# A nanobody at the surface of GreA

The target is GreA, a bacterial transcription elongation factor. The site is a patch of strands and loops, with a little helix, in its C-terminal region. The binder is a nanobody that meets this patch with its CDR3 loop and several framework residues. All structures and binding effects described here are computed predictions, not laboratory measurements.

Target sequence: MADEVMLSREGYDKLAKELEMLKMVERPRIADNIREAKSHGDLRENAMYHEAKLNQQRLEGRIADLEKTLQFAKVIDPSQMSGAHLGSRVKLADLEWGGELTIDLVGAFEADPLEDRISITSPMGAALLEKNVGDEIEVEAPAGTQRYRILAID

Starting nanobody: QVQLVESGGGLVQAGDSLTLSCAASGRTFSIYAMGWFRQHPGKEREFVASIILSSGSTYYADSVKGRFTISRDDVKNMVYLQMNSLKPEDTAVYYCAAQDPNAKKLRLWLFKYWGQGTQVTVSS

Residues are numbered sequentially along each chain, not by an antibody scheme. Each design is made from the best one so far, called the reference, and compared with it.

## CDR3 beside target W97 and Q146

The first design carries L108Y in CDR3, where the leucine rests against target A143 and Q146. After this mutation, the predicted affinity is higher, and the design becomes the reference. The tyrosine keeps Q146, leaves A143, and both touches and hydrogen-bonds to target W97. Its broad ring probably covers this surface better than leucine does.

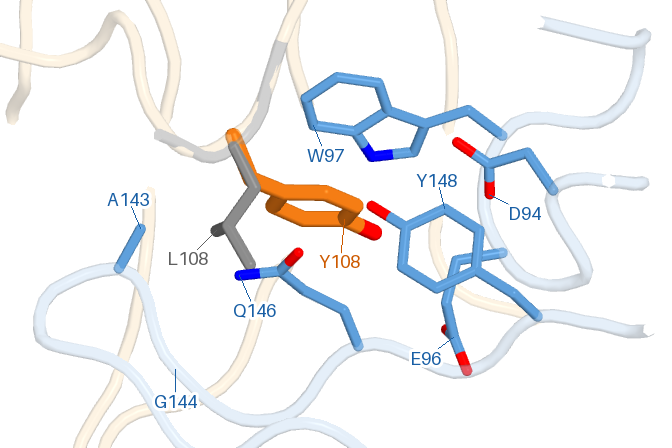
L108Y near target W97, A143 and Q146, with the old side chain gray, the new one orange and target residues blue. In every panel, a dashed line is a polar contact in that particular model; the description keeps to bonds found in a majority of the models.

Y108N replaces that ring, which lies against target W97 and Q146, with a small amide. The mutation is a predicted loss for binding, so tyrosine stays. Asparagine still reaches both residues and hydrogen-bonds to target Y148, while binder W114 picks up target P142. These additions apparently cannot make up for the lost ring.

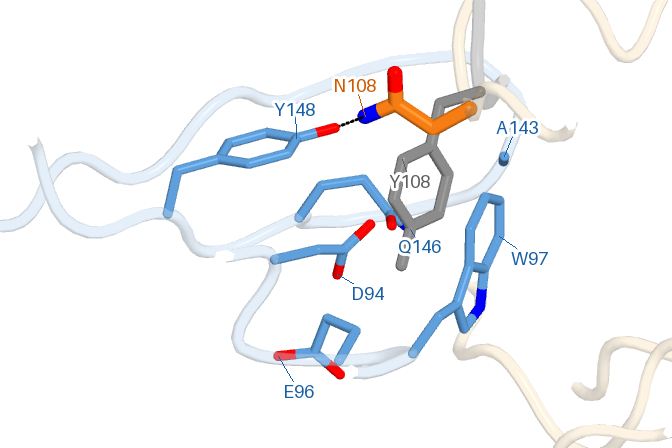
Y108N beside target W97, Q146 and Y148.

The next design combines L106Y, Y108W and F111Y, at CDR3 positions that all touch target W97. Predicted binding worsens sharply. The pose shifts, and binder W108 spreads over target M124, V139, A141 and A143 and hydrogen-bonds to Y148, but leaves W97. Binder Y106 keeps W97, whereas Y111 has no lasting contact and W109 loses target M124. A looser hold on W97 may contribute, though no single mutation can be blamed.

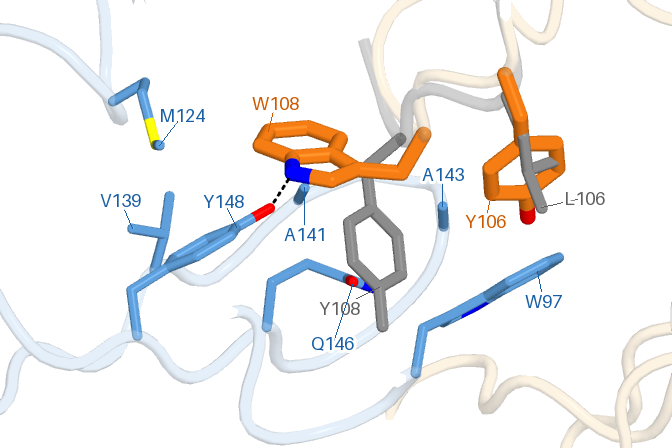
Y108W and L106Y with target W97, M124, V139 and Y148.

## The stretch facing target D116 and W97

R107P changes a CDR3 arginine that lies against target L101 and forms a salt bridge with target D116. After this mutation, the predicted affinity is far lower. The complex can no longer be modelled reliably. Proline removes the positive charge and restricts the backbone, and either could unsettle the loop.

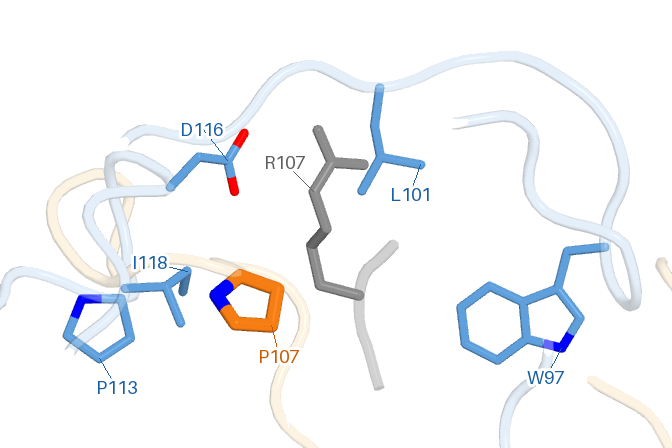
R107P laid onto the reference pose, near target L101 and D116.

L106W enlarges a binder side chain that touches target W97. It is a loss for predicted binding. The new tryptophan still meets W97, but binder F111 no longer does, which suggests that the bulky indole crowds out its neighbour.

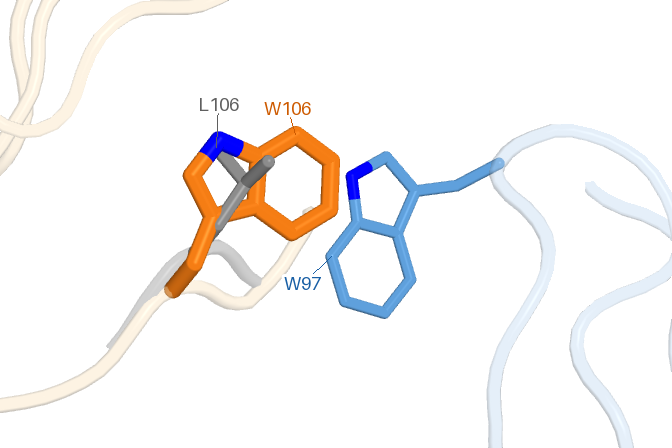
L106W next to target W97.

Q99V, L106F and F111I come together in CDR3. Binder Q99 has no persistent target contact, while L106 and F111 both lean on target W97. The computed verdict is greatly improved binding, and this design, still carrying Y108, becomes the reference.

Binder V99 makes no lasting contact either, but F106 and I111 keep W97, and framework F37 joins them. Framework E44 moves away from the like charge of target E140, touches G144 and hydrogen-bonds to the backbone of T145. Binder Y108 loses its hydrogen bond to W97 and now lies among target W97, M124, V139, A141, Q146 and Y148. A better nonpolar fit around W97 is a plausible cause, but the credit belongs to the three mutations as a set.

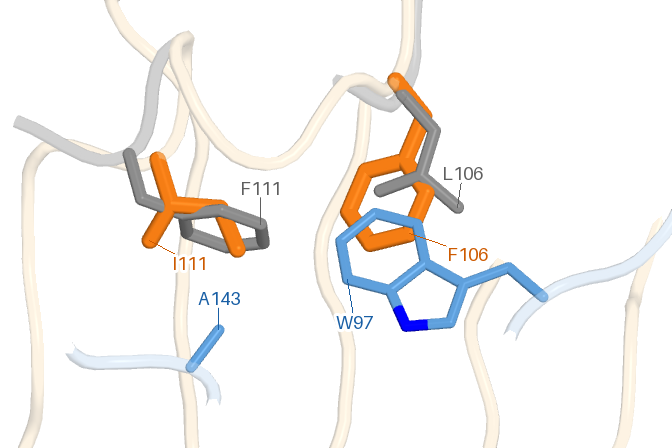
F111I and L106F with target W97 and A143.

## The pocket by target Y148 and its surroundings

Y108F removes the hydroxyl from the binder ring in that pocket, between target W97 and Y148. Afterwards, the predicted affinity is about the same, and the reference keeps tyrosine. Phenylalanine touches the same residues, so the ring seems to matter more than the hydroxyl.

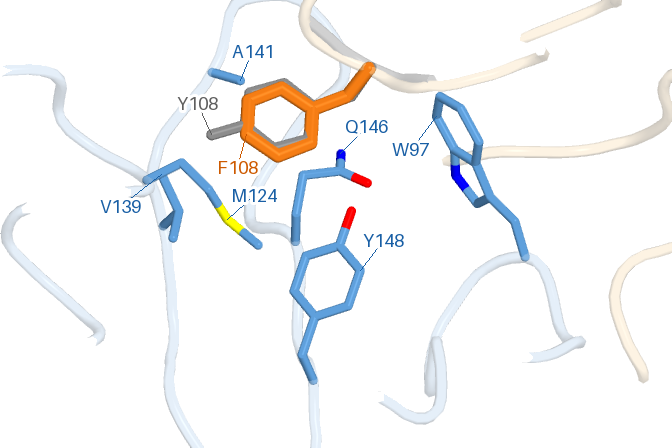
Y108F among target W97, M124, V139, A141, Q146 and Y148.

A103G, F106Q and Y108L alter a CDR3 alanine that grazes target L114, the ring on target W97 and the ring in the pocket. Together they are a large predicted loss for binding. No dependable pose emerges, so contacts cannot explain the result. Losing both rings while making the backbone more flexible may be responsible.

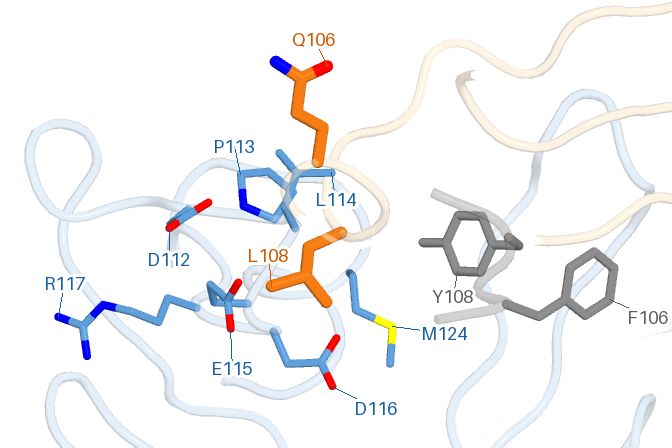
Y108L and F106Q laid onto the reference pose, with target P113, L114, D116 and M124.

Y108G removes the binder side chain that spans the pocket from target W97 to Y148. Binding is predicted to worsen greatly. Glycine only brushes W97, probably leaving the pocket unfilled and the loop looser.

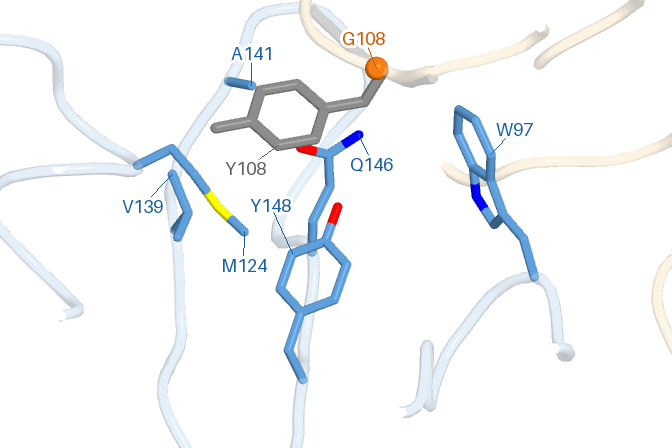
Y108G with target W97, M124, V139 and Y148.

The next design joins I31T, Y108W and I111F. Binder I31, in CDR1, has no stable target contact, Y108 occupies the pocket, and I111 touches target W97. After these mutations, the expected affinity is much lower. Binder T31 remains uninvolved, F111 keeps W97, and W108 sits in the pocket with a hydrogen bond to target Y148. However, framework E44 loses target G144 and T145 and returns near E140. The larger rings may displace the framework, though their effects are not separated.

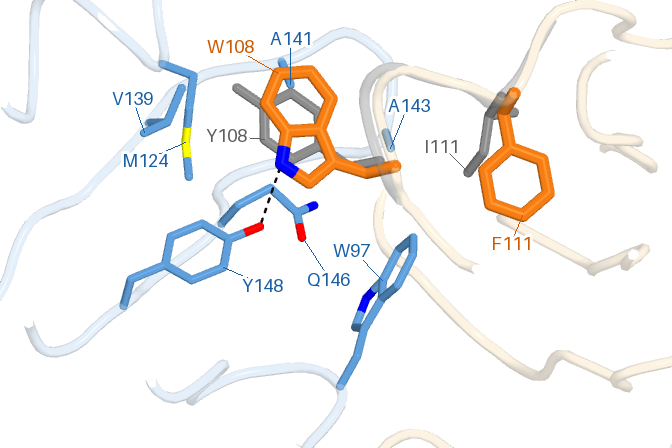
Y108W and I111F near target W97, A143, Q146 and Y148.

## Across CDR3, from target L114 to the pocket

D100T, A103D and R107G change binder residues facing one target loop. D100 rests on target L114, A103 skims it, and R107 touches target L101 and pairs with D116. The combination is a large loss for modelled binding, and it leaves the pose uncertain. Removing the arginine while placing an acid near an acidic loop is a possible cause.

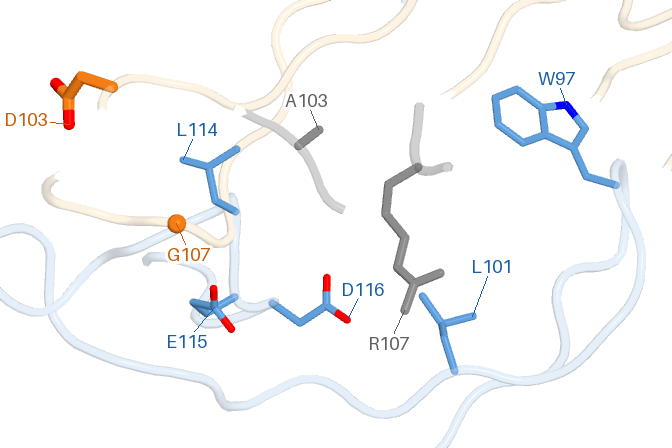
R107G and A103D laid onto the reference pose, near target L101, L114, E115 and D116.

F106Y adds a hydroxyl to the binder ring lying against target W97. The predicted verdict is much weaker binding. There is no reliable pose to show why, but the hydroxyl may lack room or a hydrogen-bond partner. A difference that hardly matters at binder position 108 matters greatly here.

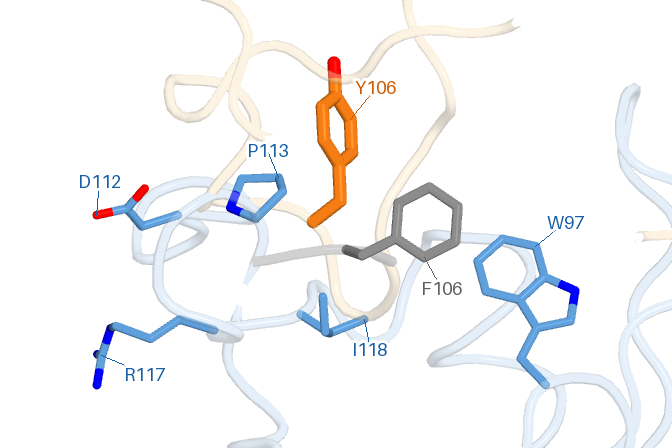
F106Y laid onto the reference pose, with target W97, P113 and I118.

F106L, R107W and Y108V replace consecutive binder residues that contact target W97, target L101 and D116, and the pocket, respectively. After these mutations, the computed affinity is far lower. The nanobody cannot be placed with confidence, perhaps because the charge pair is lost just as the flanking side chains shrink.

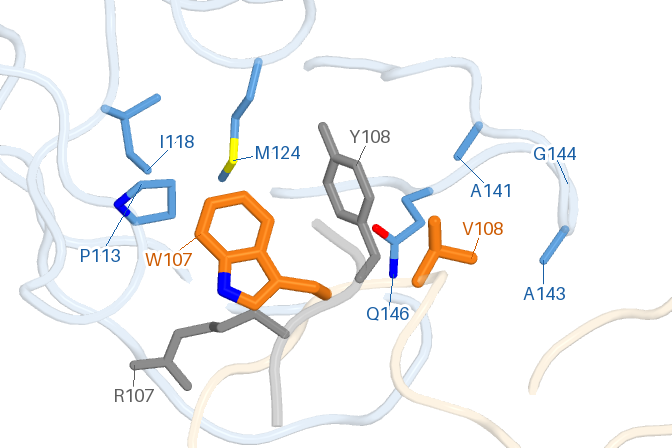
Y108V and R107W with target P113, I118, M124 and Q146.

V99Q, N102D and Y108W are tried together. Binder V99 has no regular target partner, N102 touches target L114, and Y108 fills the pocket. The set is a predicted loss for binding. Binder Q99 finds no steady partner, D102 keeps L114, and W108 again occupies the pocket and hydrogen-bonds to target Y148. Elsewhere, binder D100 loses L114 and W109 loses target M124. Tryptophan may compete with its neighbour for space, but it is never tested alone at 108.

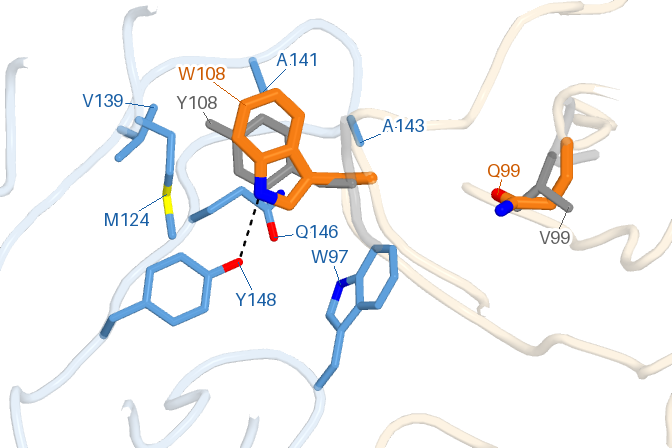
Y108W and V99Q with target W97, M124, Q146 and Y148.

Y108R puts a flexible, charged side chain in place of the binder ring that contacts target W97, M124, V139 and A141 within the pocket. Predicted binding worsens greatly. Arginine forms a salt bridge with target D94, touches E96, W97 and Q146, and hydrogen-bonds to Y148, yet abandons M124, V139 and A141. Binder F37, E44 and D100 also lose their packing against target A143, T145 and L114, respectively. The new polar contacts seem a poor trade for nonpolar burial.

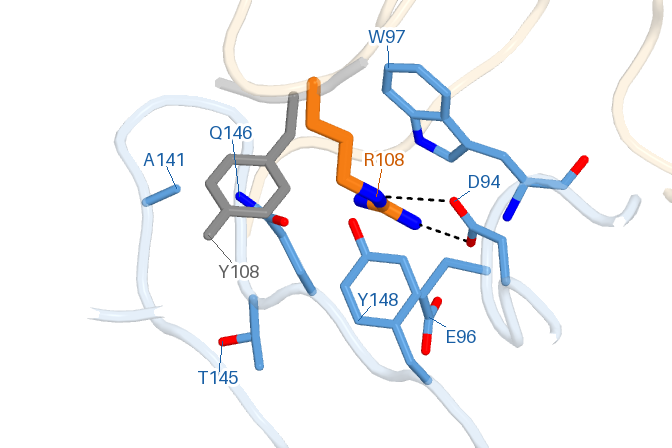
Y108R near target D94, E96, W97, Q146 and Y148.

## The whole interface

The best design overall carries Q99V, L106F, L108Y and F111I. It is predicted to bind far better than the starting nanobody, and its interface is modelled with confidence.

Final nanobody: QVQLVESGGGLVQAGDSLTLSCAASGRTFSIYAMGWFRQHPGKEREFVASIILSSGSTYYADSVKGRFTISRDDVKNMVYLQMNSLKPEDTAVYYCAAVDPNAKKFRYWLIKYWGQGTQVTVSS

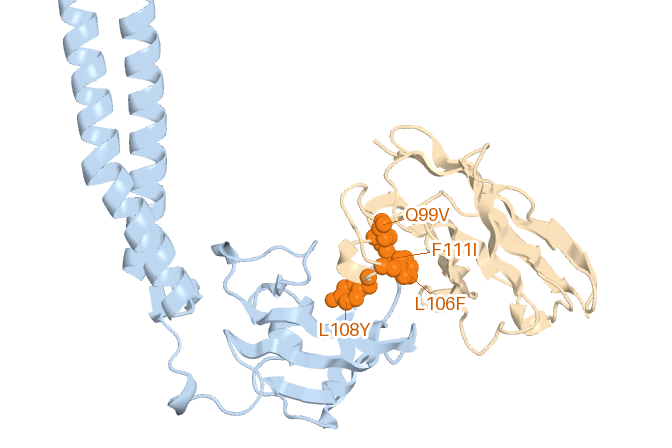
The final complex, with the target pale blue, the binder pale orange and the side chains that differ from the start as orange spheres.

The predictions favor a closely fitted nonpolar surface around target W97, formed by binder F106, Y108 and I111 with framework F37 and F47. Position 108 does best with tyrosine or phenylalanine, reaching target M124, V139 and A141. Phenylalanine at 106, isoleucine at 111 and valine at 99 are favored as a group.

The favored design also keeps positive K105 and R107 beside target D116. Binder W109 lies against target L101, I103, P113, I118 and M124, binder D100, N102 and L110 cover target L114, and framework E44, R45 and W114 hold the target stretch from P142 to T145. Of these, only R107 is mutated alone, so support for the others rests mainly on modelled contacts.

The predictions disfavor glycine, asparagine or arginine at binder position 108, tyrosine or tryptophan at 106, and proline at 107. Every combination that removes R107 or introduces W108 also fares worse. On this surface, they favor preserving the nonpolar fit over adding a hydrogen bond or salt bridge at its expense.